User: The target is a class II bacteriocin with a double-glycine leader peptide, from the Terrabacteria group. How does this 70-residue minibinder sit on it?

Target: MKAGYLVGKWIEKKLKSMGQNAIVTFLAKSVGKTVAKKIVSKVVAVGATAAAGYVASLLGASGSIAGPIGTIIGGATGWL

Starting design: SEEAEAERILREMKKASGNIDAFRRLARAAAKNPRRYAFVKRTIERFVRSGKIDAMTGDFVVFVMEEEAQ

Modelled complex:
Amino acid sequence: MKAGYLVGKWIEKKLKSMGQNAIVTFLAKSVGKTVAKKIVSKVVAVGATAAAGYVASLLGASGSIAGPIGTIIGGATGWL
Amino acid sequence: SEEAEAERILREMKKASGNIDAFRRLARAAAKNPRRYAFVKRTIERFVRSGKIDAMTGDFVVFVMEEEAQ
């Protein structure tokens, strides 16, 4: 929940500055294109607050070892 | 040095990735002092240039620090 909200708010901000495709491309490195599209589309459709649980669930289920934040900063996307 | 402190803070944030409360607390501490924050952001930029951190990951970390500073 908390982590999903934080990631969702970040996605909302990046949508305004760089567009949907760039965010999908980034997330796809960790969770695959299908899941990345689902996450971003949900945030677009309902906003970060309403999407928070969905985002957390998909990042945690599809992502790396450390949950939603770990998916963003770890794994193939990287912080070595 | 301030560079070494910035690197230490970023290592601690990486370690805290599985603990959202600790991650947020570290982000707040990093952003609280303007001089320290400047060095932390500069270190993130250096890590991005050297390929140690993906540019989008670096952007996310800065975003969290900004959110926690409010």
């Amino acid at each position: 929940m908390k982590a999903g909200y934080l990631v969702g708010k970040w996605i909302e901000k990046k949508l305004k500055s760089m567009g949907q495709n760039a965010i999908v491309t980034f997330l796809a490195k960790s969770v695959g294109k299908t899941v990345a599209k689902k996450i971003v589309s949900k945030v677009v459709a309902v906003g970060a607050t309403a999407a928070a649980g969905y985002v957390a669930s998909l990042l945690g289920a599809s992502g790396s070892i450390a949950g939603p934040i770990g998916t963003i900063i770890g794994g193939a996307t990287g912080w070595l | 040095s301030e560079e070494a402190e910035a690197e230490r803070i970023l290592r601690e944030m990486k370690k805290a990735s599985g603990n959202i409360d600790a991650f947020r607390r570290l982000a707040r501490a990093a952003a609280k002092n303007p001089r320290r924050y400047a060095f932390v952001k500069r270190t993130i930029e250096r890590f991005v240039r050297s390929g140690k951190i993906d540019a989008m990951t670096g952007d996310f970390v800065v975003f969290v620090m900004e959110e926690e500073a409010q």

Advisor: Binder helix 4 lays Met56, Phe60 and Phe63 around target Trp10, while Ile20 and Phe23 in helix 2 meet target Ile69. The binder's Leu10, Lys14, Ile53 and Val61 gather around target Trp79. All structures and effects described here are a model's predictions, plausible but untested by experiment.

User: What do Asp21Asn in binder helix 2 and Glu67Gln in helix 4 do?

Advisor: Together they are predicted to diminish binding. Position 21 loses its salt bridge to target Lys2, Gln67 picks up target Leu6, and the binder shifts. The lost charge pair may matter, but neither substitution is isolated.

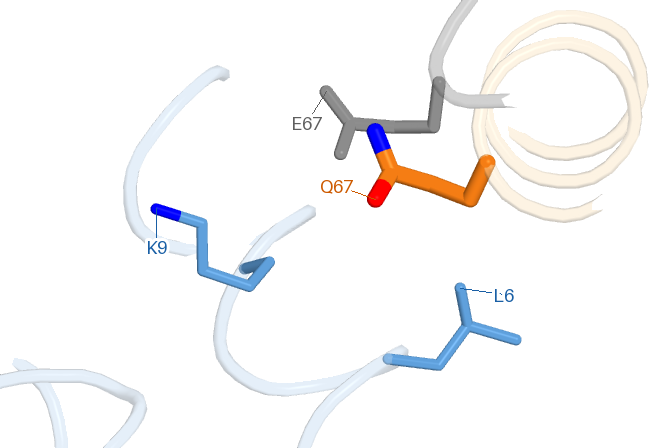
Glu67Gln near target Leu6 and Lys9, with the old side chain gray, the new one orange and target residues blue. These views use one predicted model apiece and draw its polar contacts as dashes; the text goes by what most predictions agree on, which may be fewer bonds.

User: And Lys14Tyr in helix 1 with Asp59Trp in helix 4?

Advisor: Predicted binding is much weaker. In the parent sequence, binder Lys14 contacts target Trp79 and Leu80, while Asp59 hydrogen-bonds to target Trp10 and pairs with target Lys14. The variant cannot be placed reliably, so disruption by the bulky rings is only an inference.

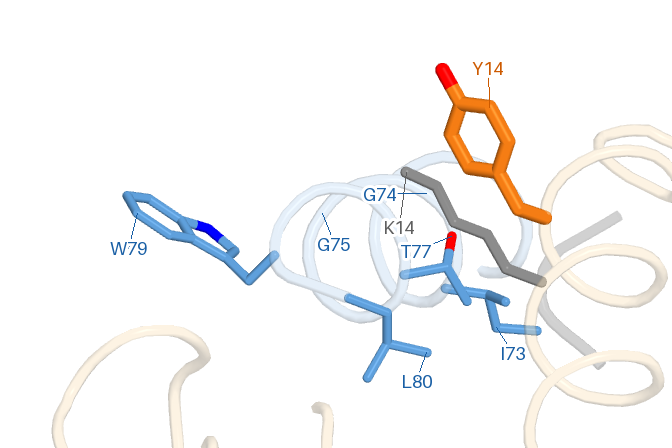
Lys14Tyr near target Ile73, Trp79 and Leu80.

User: What about Asp21Glu alone?

Advisor: The score is essentially unchanged. The longer side chain keeps the negative charge and the salt bridge to target Lys2.

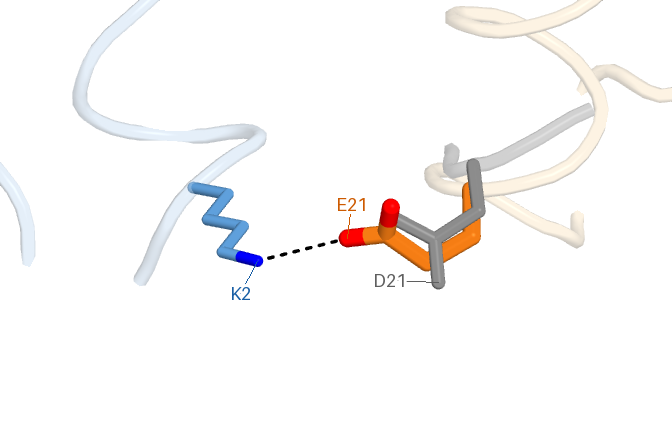
Asp21Glu beside target Lys2.

User: Asp21Asn with Phe60Met in helix 4?

Advisor: The modelled interaction gets weaker. Phe60 spans target Val7, Trp10, Ile69, Ile72 and Ile73, whereas methionine keeps only the tryptophan. A broad ring probably fills this hydrophobic patch better, though the salt bridge to target Lys2 also goes and the binder shifts.

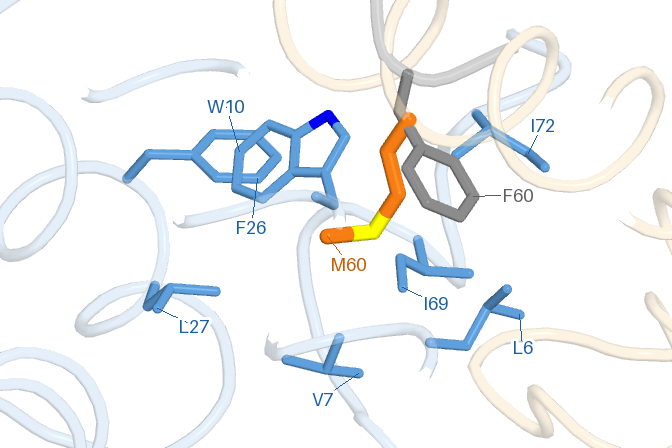
Phe60Met among target Val7, Trp10, Ile69 and Ile72.

User: Ile53Val in the loop before helix 4, with Met56Asp in that helix?

Advisor: This variant is far inferior by the score. Val53 still meets target Trp79, but Asp56 gives up target Trp10 and Met18, retaining target Phe26. Putting a charge against this nonpolar surface is the likely cost, although valine may contribute.

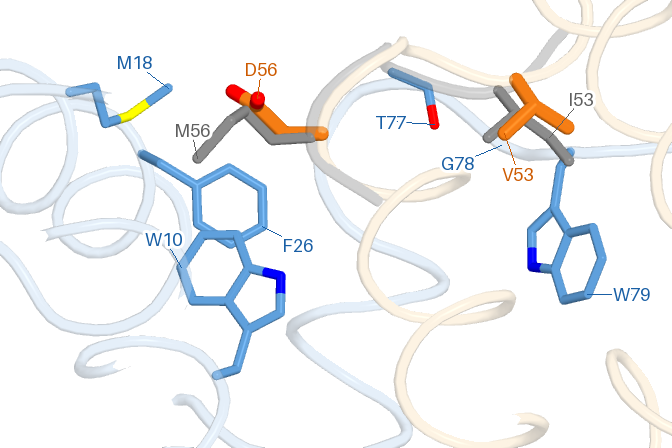
Met56Asp and Ile53Val with target Trp10, Met18, Phe26 and Trp79.

User: Ile20Val in helix 2 with Ile53Met?

Advisor: The pair is predicted to boost binding, and this variant becomes the parent sequence. Val20 keeps target Lys2, Ala3 and Ile69, Met53 keeps target Trp79, and Phe23 leaves target Ile73. Both substitutions preserve hydrophobic character, but the contacts do not explain the gain.

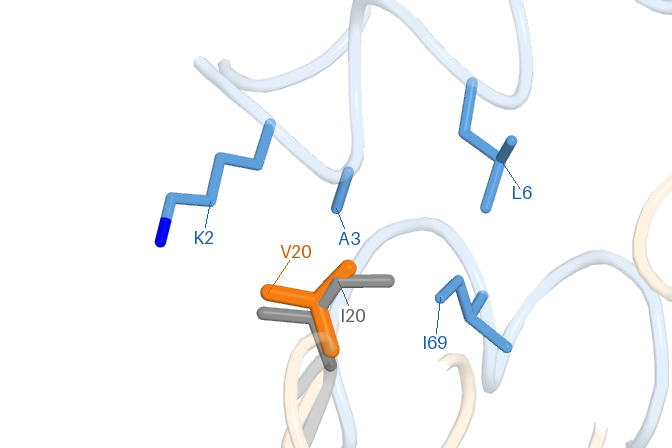
Ile20Val near target Lys2, Ala3 and Ile69.

User: Leu10Val in helix 1 with Ser17Arg in the following loop?

Advisor: Predicted binding is weaker. Arg17 keeps target Ile73 and adds a backbone hydrogen bond to target Gly70, but the shorter Val10 only grazes target Trp79. Lost reach at 10 or added bulk at 17 could be responsible.

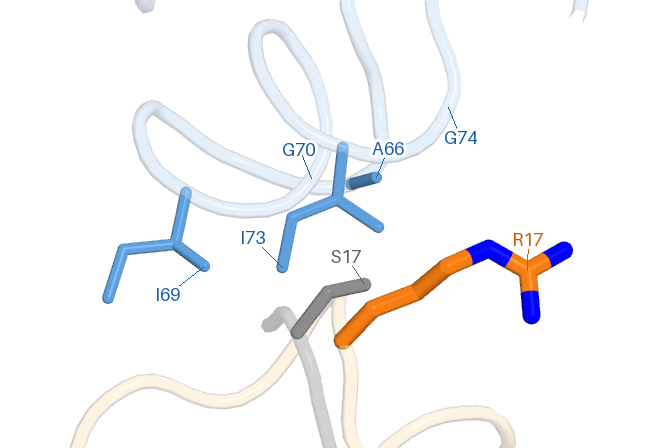
Ser17Arg near target Gly70 and Ile73.

User: Gly18Leu, in the same loop?

Advisor: It is predicted to diminish binding sharply. Glycine just brushes target Ala66, whereas leucine meets target Phe26 in a different binding arrangement. The original fit may need glycine's small size or backbone freedom.

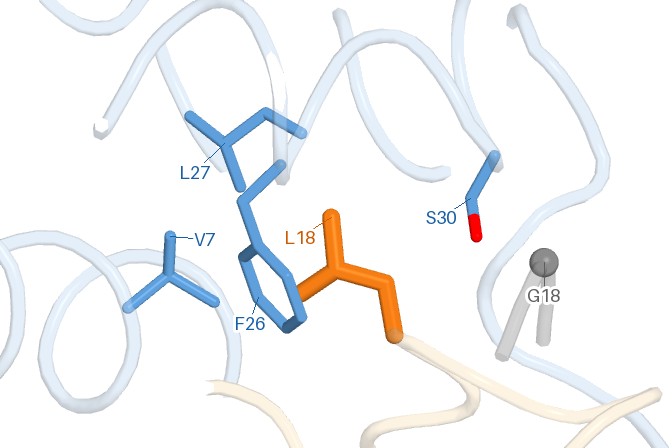
Gly18Leu near target Phe26 and Leu27, with the old binder overlaid on the new arrangement.

User: Leu10Pro with Asp54Lys, in the loop before helix 4?

Advisor: Predicted binding stays about level. Pro10 still touches target Trp79. Asp54's salt bridge to target Lys29 gives way to neighboring positive charges, though Lys54 lies against target Thr77 and hydrogen-bonds through its backbone to target Gly78. Those contacts may offset the repulsion and proline's usual strain on a helix.

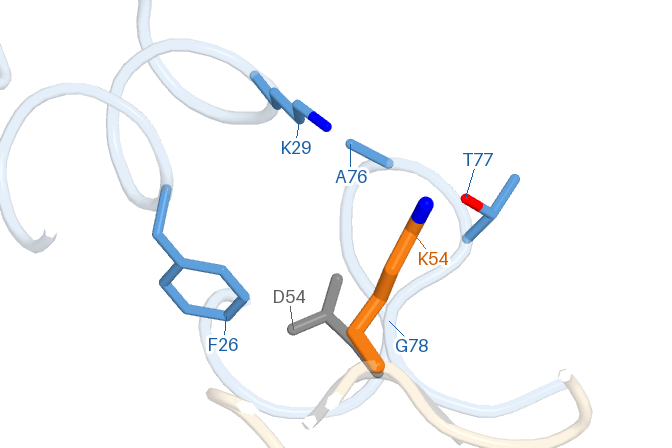
Asp54Lys near target Lys29, Thr77 and Gly78.

User: How does Ser17Ala fare?

Advisor: The modelled interaction gets stronger, so Ala17 joins the parent sequence. Like serine, it rests on target Ile73, and dropping the hydroxyl plausibly suits that nonpolar neighbor. Elsewhere, Glu67 gains a salt bridge to target Lys9.

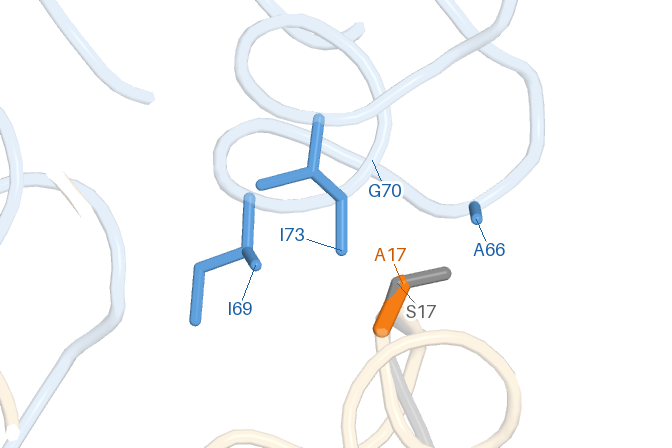
Ser17Ala near target Ile69, Gly70 and Ile73.

User: Lys32Ala in helix 2 with Asp54Ser?

Advisor: The score hardly moves. Position 32 has no lasting target contact in either form. Ser54 loses target Phe26 and Lys29 but keeps the backbone bond to target Gly78 and adds a hydrogen bond to the backbone of target Thr77, perhaps in compensation.

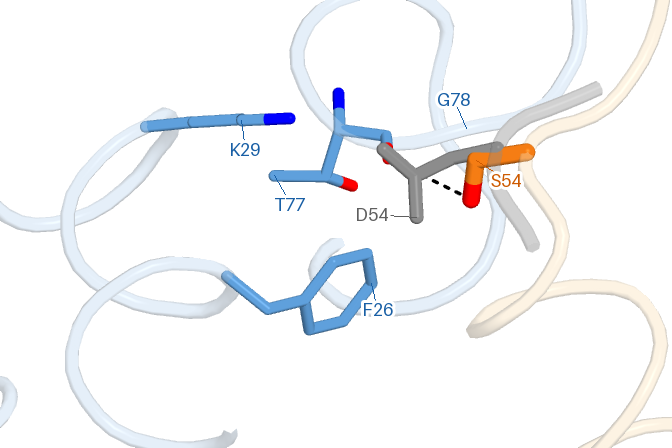
Asp54Ser with target Phe26, Lys29, Thr77 and Gly78.

User: Lys52Phe and Asp54Ala, which share a loop?

Advisor: Predicted binding is far weaker. Neither position holds on to the target, and the binder shifts. The backbone bonds to target Leu80 and Gly78 vanish, along with the salt bridge to target Lys29. This suggests the loop helps position the binder, though neither substitution can be blamed alone.

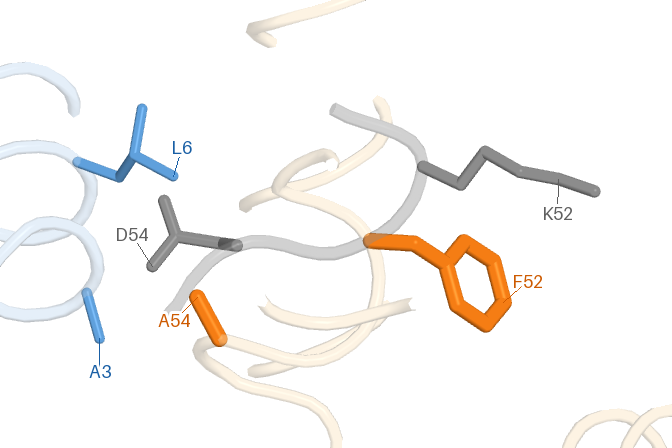
Asp54Ala and Lys52Phe with target Ala3 and Leu6, the old binder overlaid on the new arrangement.

User: Asp54Ser with Met56Val?

Advisor: The modelled interaction is about as strong as before. Ser54 retains the backbone bond to target Gly78. Val56 loses target Met18 and Ile23 but still covers target Trp10 and Phe26, suggesting that a smaller hydrophobic residue can serve here.

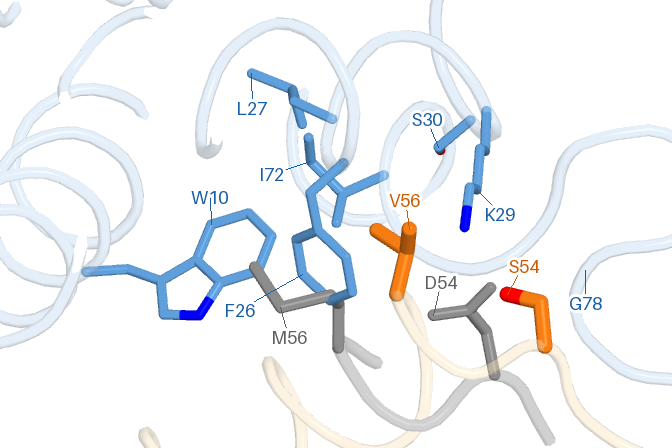
Met56Val and Asp54Ser near target Trp10, Phe26 and Gly78.

User: What happens with Ala17Leu?

Advisor: It is predicted to diminish binding greatly. Leucine keeps target Ile73 and reaches target Trp79, but Asp54 loses target Phe26 and Met56 loses target Ile23. Extra bulk here seems to unsettle other parts of the interface.

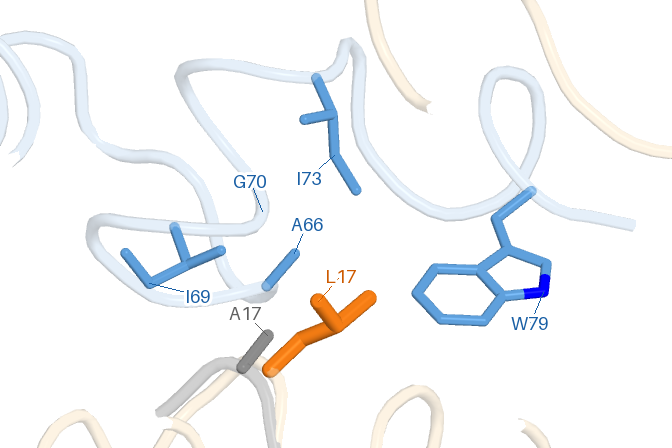
Ala17Leu near target Ile73 and Trp79.

User: And Ala17Leu together with Glu67Gln?

Advisor: This is also far inferior to the parent sequence by the score. Leu17 lies against target Gly70 and Ile73, and neutral Gln67 loses the salt bridge to target Lys9. Leucine alone already carries a large penalty, so glutamine's share is unclear.

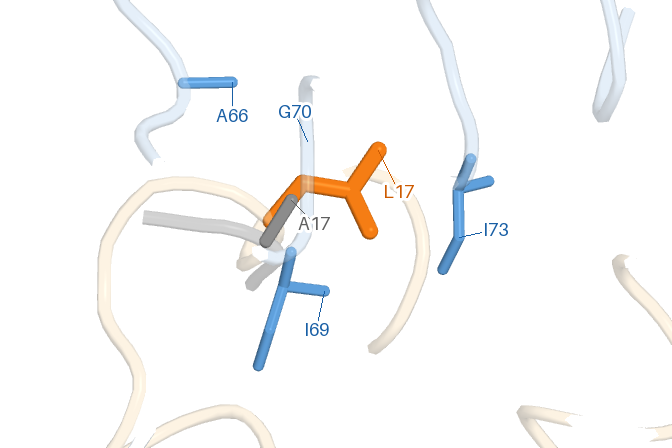
Ala17Leu near target Gly70 and Ile73.

User: Lys14Ile in helix 1 with Arg24Asn in helix 2?

Advisor: The modelled interaction gets weaker. Ile14 makes broader nonpolar contact but lacks lysine's hydrogen bonds to the backbone of target Trp79 and Leu80. Asn24 loses arginine's contact with target Met1. The added packing may not repay these losses.

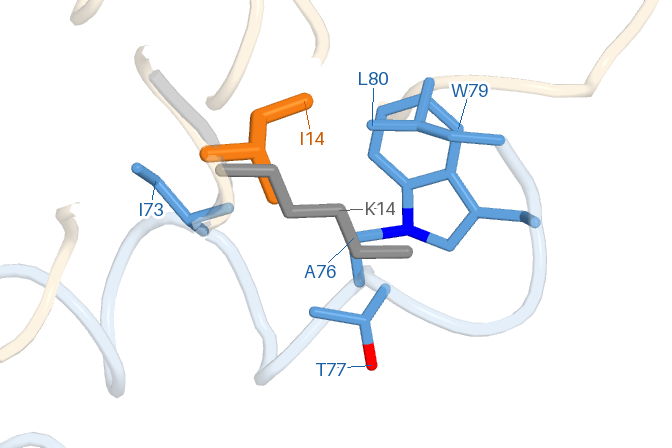
Lys14Ile among target Ile73, Ala76, Trp79 and Leu80.

User: Lys52Arg on its own?

Advisor: Predicted binding is much the same. This loop position keeps its bond to target Leu80, which runs backbone to backbone and so can survive a similar side chain.

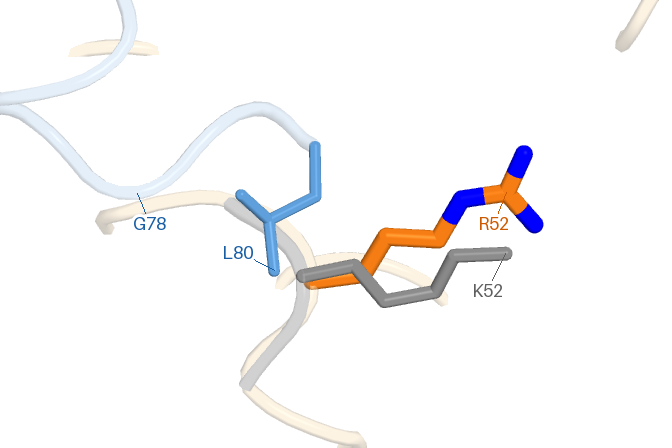
Lys52Arg near target Gly78 and Leu80.

User: Asp54Glu with Glu67Arg?

Advisor: The variant is comparable by the score. Glu54 preserves the salt bridge to target Lys29. Arg67 loses the one to target Lys9 and only skims the surface, suggesting that this pairing is dispensable.

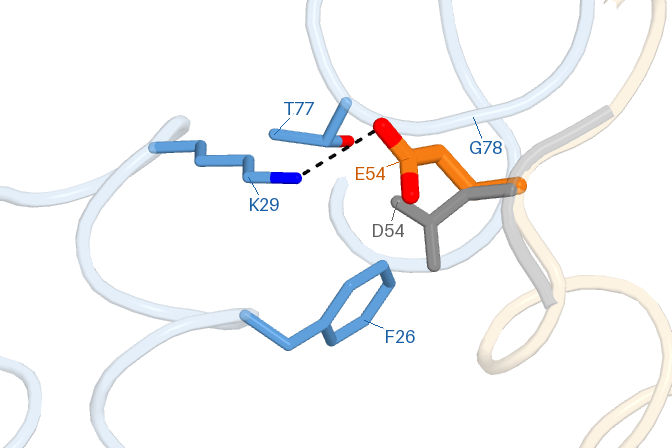
Asp54Glu near target Lys29, Thr77 and Gly78.

User: Which design is best overall?

Advisor: The one carrying Ser17Ala, Ile20Val and Ile53Met, whose predicted binding is stronger than the starting design's and whose interface is modelled with confidence.

Final design: SEEAEAERILREMKKAAGNVDAFRRLARAAAKNPRRYAFVKRTIERFVRSGKMDAMTGDFVVFVMEEEAQ

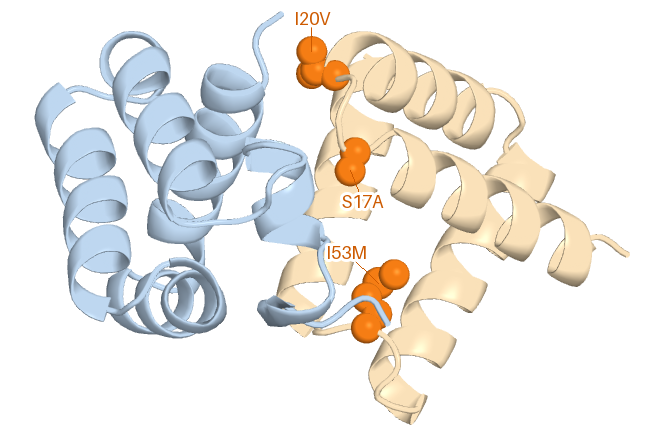
The final complex, with the target pale blue, the binder pale orange and side chains that differ from the start as orange spheres.

User: What does this target want from a binder?

Advisor: The predictions favor a hydrophobic center: an aromatic ring at binder position 60 between target Trp10 and the nearby isoleucines, and methionine or valine at 56 against target Trp10 and Phe26. Val20 on target Ile69 and Met53 on target Trp79 are favored as a pair. The first loop does best with small residues, alanine at 17 and glycine at 18.

Around that center, they favor keeping binder Lys14 and Asp59 for their polar bonds, although the evidence comes from paired substitutions. They also favor a loop at 52 to 54 that stays against the target's tail, with several polar side chains tolerated at 54. They argue against leucine at 17 or 18 and, less directly, against a negative charge at 56, large rings at both 14 and 59, or nonpolar replacements at both 52 and 54.